# Designing a minibinder against a RelE/ParE family toxin

The target is a bacterial RelE/ParE family toxin from a type II toxin-antitoxin system.

Target sequence: MKLTRPVSWIKAARKDFETFPLDVQSDILSALTMVADGVTPGVAKPLKGLDGGVFELALRHRGDAFRAVYALKIDSDIWVLHAFQKKSKHGIKTPLSEINLIRERLRRLQEALR

Starting binder: EEEDLIRNGDPGGFSNYRTYFLEGLARYFRNFARRERLKKRLEKKDDKRVRKKYKDTKRKVKFLAQIIKFFAALL

The two are predicted to dock like this:
Amino acid sequence: MKLTRPVSWIKAARKDFETFPLDVQSDILSALTMVADGVTPGVAKPLKGLDGGVFELALRHRGDAFRAVYALKIDSDIWVLHAFQKKSKHGIKTPLSEINLIRERLRRLQEALR
Amino acid sequence: EEEDLIRNGDPGGFSNYRTYFLEGLARYFRNFARRERLKKRLEKKDDKRVRKKYKDTKRKVKFLAQIIKFFAALL
Repeated sequence: MKLTRPVSWIKAARKDFETFPLDVQSDILSALTMVADGVTPGVAKPLKGLDGGVFELALRHRGDAFRAVYALKIDSDIWVLHAFQKKSKHGIKTPLSEINLIRERLRRLQEALR
Repeated sequence: EEEDLIRNGDPGGFSNYRTYFLEGLARYFRNFARRERLKKRLEKKDDKRVRKKYKDTKRKVKFLAQIIKFFAALL
């Protein structure tokens, strides 16, 4: 029997996620269920510029790019830190403003969980 | 604070493996058909926009296949 980790959310990330198209929401939930079961989804990549254990799911829907960011190494849970639609102009890279928001949320989350 | 966090609070999403499987399967077949239609369009005329849609759809089919395989093993 495989060990399954609970998936938990920063409330603001959940609210943003709920604005995504339903197909994108389904993709993200399916991917997070795989992550919780120890399986790395094909749409997941490590997020550069942050300490290890932070990953980004990259989903496309009708030409639009959506991202969900989660952390594996905070506690026993998988934590979803951020969800956003990426503007087409910036290519593949996550904008610095999103990285800074994720870093801040990660720091505050770790502080809150001590 | 506590209002800023939702601990393990998505019971409809994570406890319903059958729903994920069935939704994944339906979307897999829909995107598979779309991929084949785009492939046929490219065989008749190479178009940059159609090629981009084809590549995006191929990636979607691959991910949906992974989803189906993962959840089928749990049922």

All structures and outcomes here are computational predictions of the binding interface, not measurements.

1. We begin with F70H, in the binder's second helix, where Phe70 rests against the target's Thr33, Met34, Asp37 and Val39. If we introduce it, we see tighter predicted binding, and this design becomes the current lead. His70 loses Thr33 but keeps the others and hydrogen-bonds to Asp37, as the binder's Tyr17 now does too. A polar ring probably suits this partly acidic patch better than a purely greasy one.

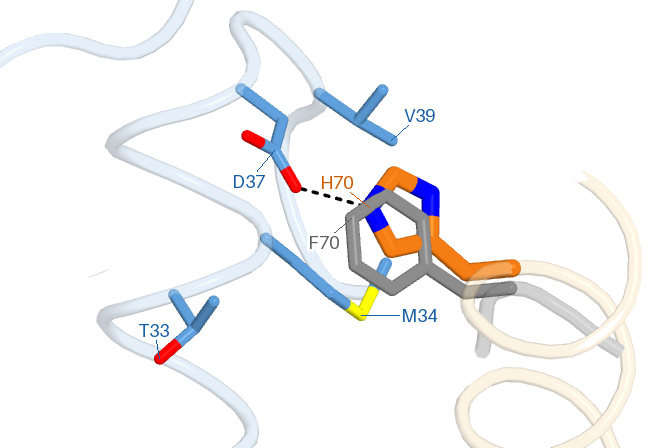
F70H beside target Thr33, Met34, Asp37 and Val39, with the old side chain in gray, the new one in orange and target residues in blue. Only one of the repeated predictions is pictured each time, with dashes for its possible hydrogen bonds; the text follows the consensus of the predictions, so the two can differ.

2. Next is I6V/D56P. Ile6, on the binder's strand, pairs its backbone with target Trp9 and touches Lys11 and Arg14, while Asp56, in the second helix, grazes target Arg60 and Gly63. The variant is predicted to perform far worse than the current lead, and no reliable bound arrangement emerges. Proline may disrupt the helix, or the shorter valine may weaken the strand's grip; the pair doesn't tell us which.

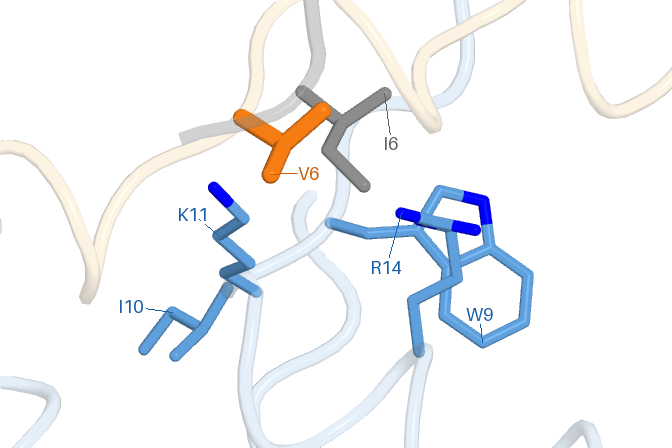
I6V with target Trp9, Ile10, Lys11 and Arg14.

3. I67F changes a second-helix isoleucine that sits against target Ser30 and Met34. This binder is predicted to bind much more weakly than the current lead. Phe67 reaches the same residues, but the binder's Tyr20 loses target Ser30 and its Phe71 loses Met34. The bulky ring may be crowding its neighbors off the surface.

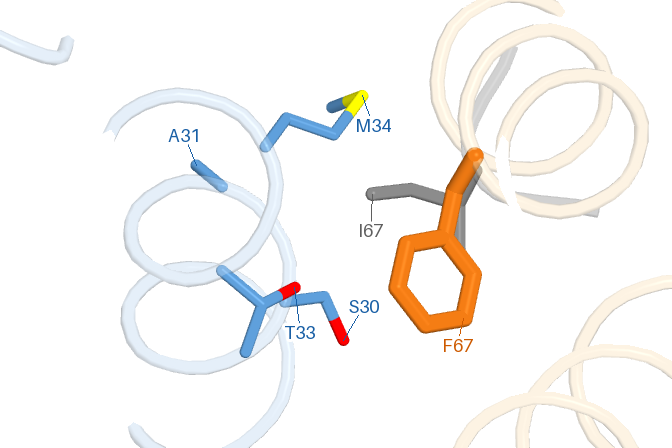
I67F with target Ser30, Ala31, Thr33 and Met34.

4. Y17W/E23L alters the first helix. Tyr17 hydrogen-bonds to target Thr4 and Asp37 and touches Thr33, and Glu23 hydrogen-bonds to target Ser26. The pair's predicted affinity trails that of the current lead. Neither replacement holds a contact, and the binder's Tyr20 slips off target Ser30 and Thr33. The lost hydrogen bonds are a likely cause, though we can't divide the blame.

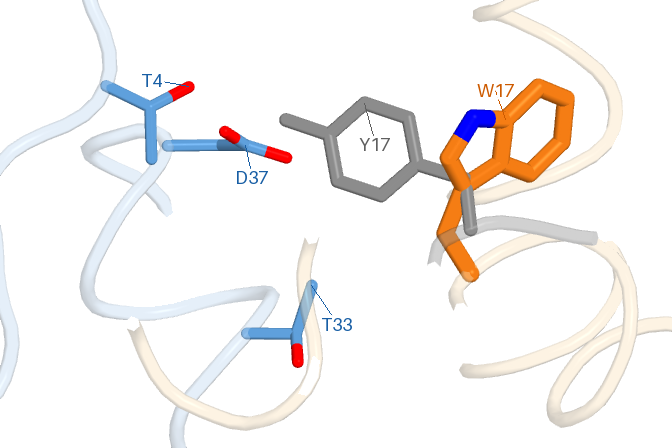
Y17W with target Thr4, Thr33 and Asp37.

5. In D4K/F63H, the binder's loop residue Asp4 starts with a backbone hydrogen bond to target Lys11, and second-helix Phe63 lies against target Asp27, Ala31 and Val43. Introducing both gives far looser predicted binding, with no dependable placement of the binder. Histidine may be too polar for the patch around Ala31 and Val43, or the new lysine may be repelled by Lys11.

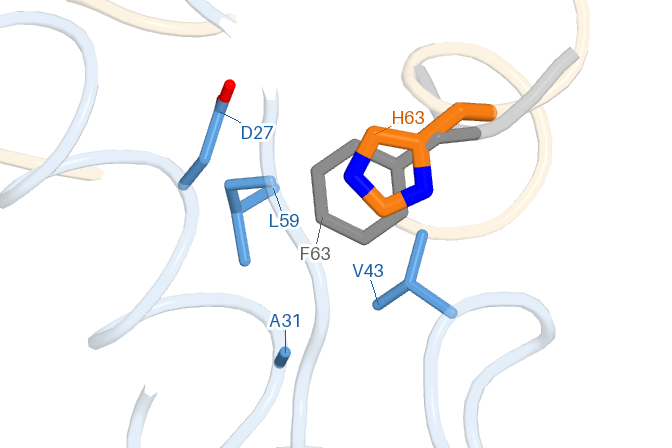
F63H with target Asp27, Ala31, Val43 and Leu59.

6. R59E/L74K changes the second helix, where Arg59 sits near the target's like-charged Arg60 and Leu74 only brushes target Asp37. The variant is predicted to outperform the current lead and takes its place. Glu59 has no lasting contact, while Lys74 settles against Asp37. Removing a repulsion and placing a positive charge near an acid could both help.

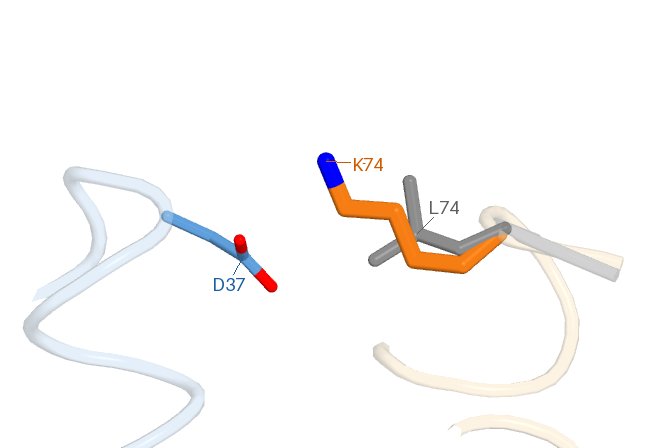
L74K with target Asp37.

7. R18K swaps a first-helix arginine that has no consistent contact with the target. This binder is expected to bind about as strongly as the current lead, which stays. Lys18 is equally uninvolved, although the binder's Phe63 picks up target Leu59. Keeping the charge at a position off the interface probably changes little.

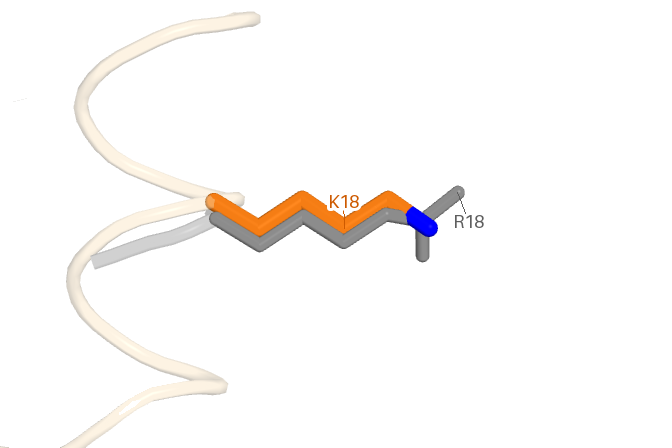
R18K, with no target residue near enough to be drawn.

8. I67N replaces the binder's isoleucine against target Ser30 and Met34. Its predicted affinity roughly equals that of the current lead, so it isn't kept. Asn67 gives up the nonpolar contacts but hydrogen-bonds to Ser30, apparently a fair trade. Together with I67F, this suggests size matters more here than polarity.

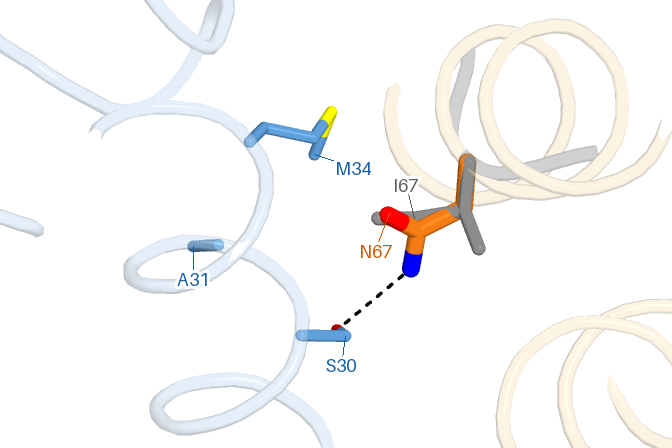
I67N with target Ser30, Ala31 and Met34.

9. Now take R7Q/H70N. The strand's Arg7 forms salt bridges with target Asp75 and Asp77 and leans on Trp79, while the binder's His70 touches target Met34 and Val39 and hydrogen-bonds to Asp37. With both mutations, we see much looser predicted binding. Gln7 keeps only Trp79, and Asn70 only Met34. The neutral amides lose the bonds to the target's acids, and either loss could explain the drop.

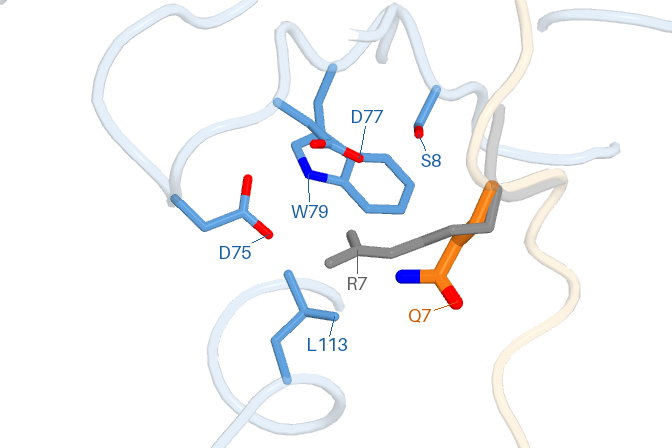
R7Q with target Ser8, Asp75, Asp77, Trp79 and Leu113.

10. F71D replaces a second-helix ring that covers target Ser30, Thr33 and Met34. The variant is predicted to fare far worse than the current lead. Asp71 holds no contact, the binder's Tyr17 loses its bond to target Asp37, and its Tyr20 leaves Ser30 and Thr33. A new salt bridge from binder Lys74 to Asp37 doesn't make up for this. The ring likely provides nonpolar packing that steadies both helices on the target.

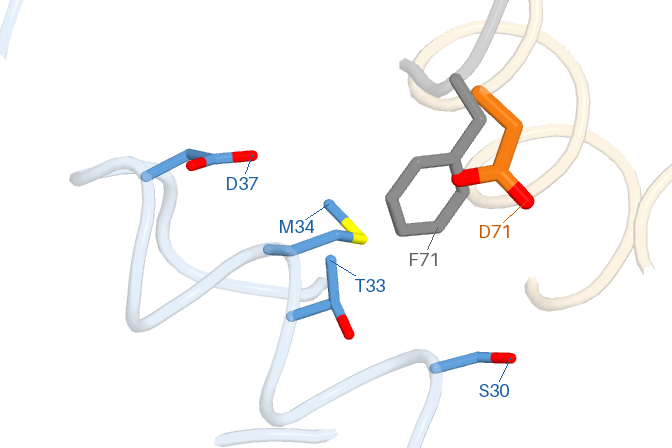
F71D with target Ser30, Thr33, Met34 and Asp37.

11. E2W/K74R changes Glu2, in a binder loop with no regular target contact, and Lys74, which lies against target Asp37. This binder is predicted to bind about as strongly as the current lead and is set aside. Trp2 just skims target Ala112, and Arg74 skims Asp37 and Val39, while the binder's Phe71 loses Ser30. Such glancing contacts probably add little.

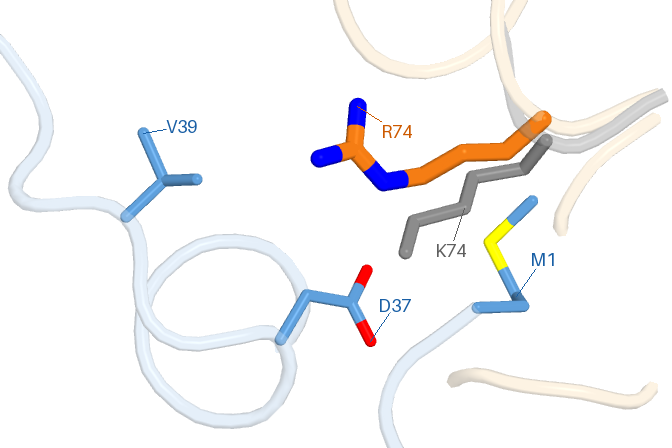
K74R with target Met1, Asp37 and Val39.

12. F14P/Y20L falls in the first helix. Phe14 has no stable target contact in the current lead, and Tyr20 touches target Leu29, Ser30 and Thr33. The predicted affinity exceeds that of the current lead, so both mutations carry forward. Pro14 stays off the target and Leu20 keeps only Thr33, which the binder's Pro11 now reaches too, while its Phe71 loses Met34. The contacts don't readily explain the gain, though the loop carrying Pro11 may be seated better.

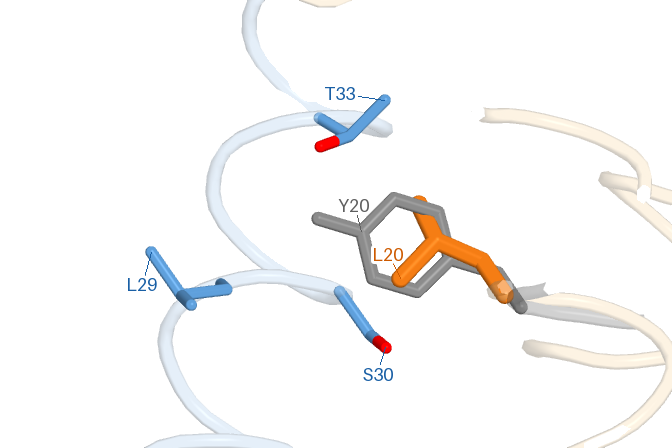
Y20L with target Leu29, Ser30 and Thr33.

13. E3I/G24E changes a loop glutamate and a first-helix glycine, neither of which engages the target. Introducing them loosens predicted binding. Ile3 meets target Ile10, Arg105 and Arg108. Glu24 hydrogen-bonds to target Ser26 and Ser30 but comes close to the like-charged Asp27. Meanwhile, the binder's Asp10 loses target Thr4, and its Pro11 loses Val7 and Thr33. Repulsion and a displaced loop may outweigh the new contacts.

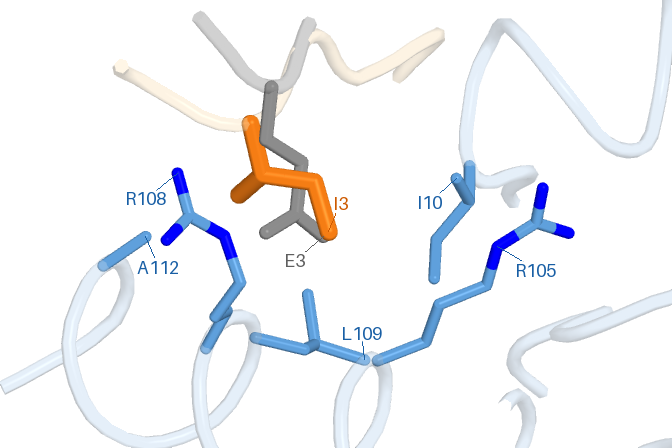
E3I with target Ile10, Arg105, Arg108, Leu109 and Ala112.

14. G24E/Q66E pairs the same glycine swap with a change at second-helix Gln66, which touches target Met34 and Pro41 and hydrogen-bonds to the backbone of Gly42. The variant is predicted to perform worse than the current lead. Glu66 preserves those contacts, but Glu24 again sits near target Asp27, and the binder's Asp10 and Pro11 again lose contacts. Suspicion falls on the shared mutation.

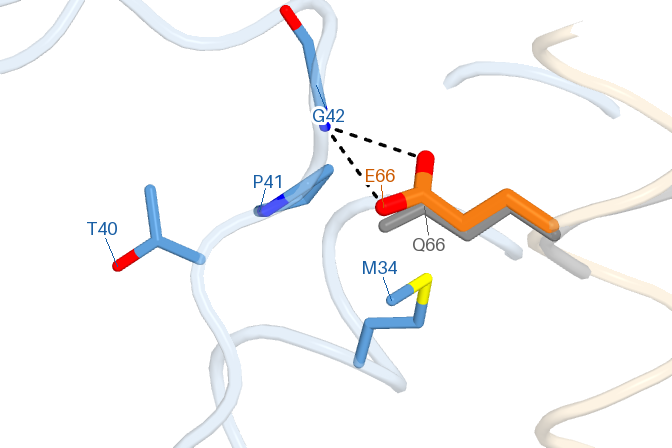
Q66E with target Met34, Thr40, Pro41 and Gly42.

15. R7L/I67F replaces the binder's Arg7, salt-bridged to target Asp75 and Asp77, and its Ile67, against target Ser30 and Met34. This binder is expected to bind more weakly than the current lead. Phe67 extends to target Asp27 and Ala31. Leu7 loses the salt bridges and takes over the backbone bond to target Trp9 from binder Ile6, while binder Leu5 leaves target Ile10 and Trp79. The strand seems to slip without its charged anchor, but I67F has already hurt on its own.

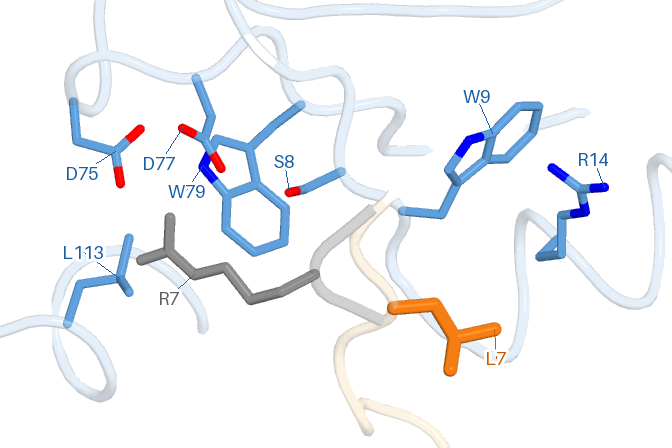
R7L with target Ser8, Trp9, Arg14, Asp75, Asp77, Trp79 and Leu113.

16. G24E alone adds a side chain where the binder's glycine touches nothing on the target. Its predicted affinity trails that of the current lead. Glu24 again bonds to target Ser26 and Ser30 beside Asp27. Binder Gly9 gains a backbone bond to target Val7, but binder Asp10 and Pro11 lose target Thr4, and Pro11 also loses Pro6. This mutation is enough to do harm, probably through repulsion, added bulk or both.

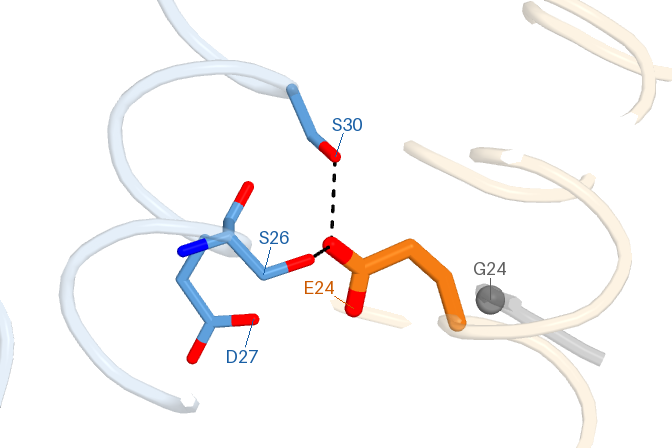
G24E with target Ser26, Asp27 and Ser30.

17. Q66N shortens the binder's glutamine that reaches target Met34, Pro41 and the Gly42 backbone. If we introduce it, predicted binding holds steady, and the current lead stays. Asn66 keeps none of those contacts, which suggests they contribute little.

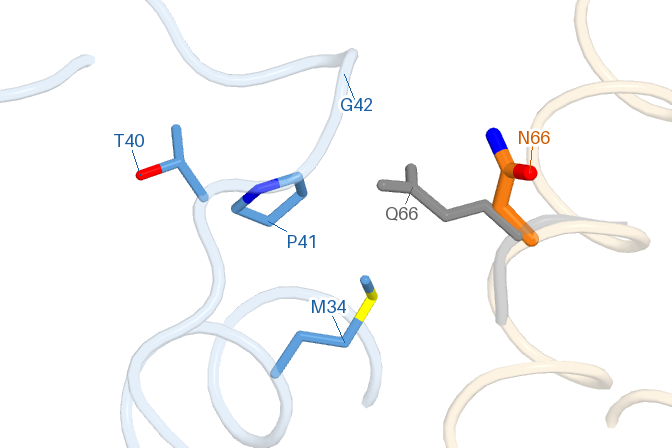
Q66N with target Met34, Thr40, Pro41 and Gly42.

The best design overall is design 12, which carries F14P/Y20L/R59E/F70H/L74K. It is predicted to bind far better than the starting binder, with a confidently modelled interface.

Final binder: EEEDLIRNGDPGGPSNYRTLFLEGLARYFRNFARRERLKKRLEKKDDKRVRKKYKDTKEKVKFLAQIIKHFAAKL

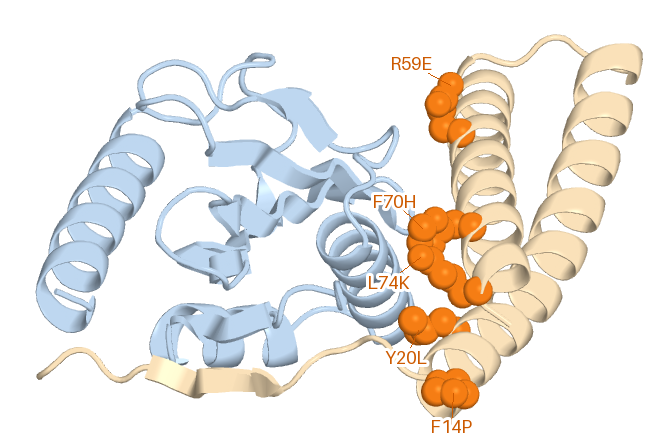
The final complex, with the target in pale blue, the binder in pale orange and side chains that differ from the start as orange spheres.

So what does this target want? The predictions favor a binder strand that pairs with target Trp9, with nonpolar Leu5 and Ile6 and a positive Arg7 facing target Asp75 and Asp77. Along the target helix from Asp27 to Asp37, they favor binder Phe71 and probably Phe63 for packing, a medium-sized residue at 67, and Arg27 and Lys60 opposite the target's Asp27. Around target Asp37, they favor binder Tyr17 and His70 as hydrogen-bond partners, with a positive residue at 74. The binder's Pro14 with Leu20, and Glu59 with Lys74, help as pairs, while positions 18 and 66 tolerate conservative swaps.

The predictions argue against a bulky ring at binder position 67 and an acid at 24 or 71. Variants that remove the charge at 7 or put proline at 56 also fare poorly, though only in combination with other mutations. New contacts are best judged by what they displace elsewhere in the interface.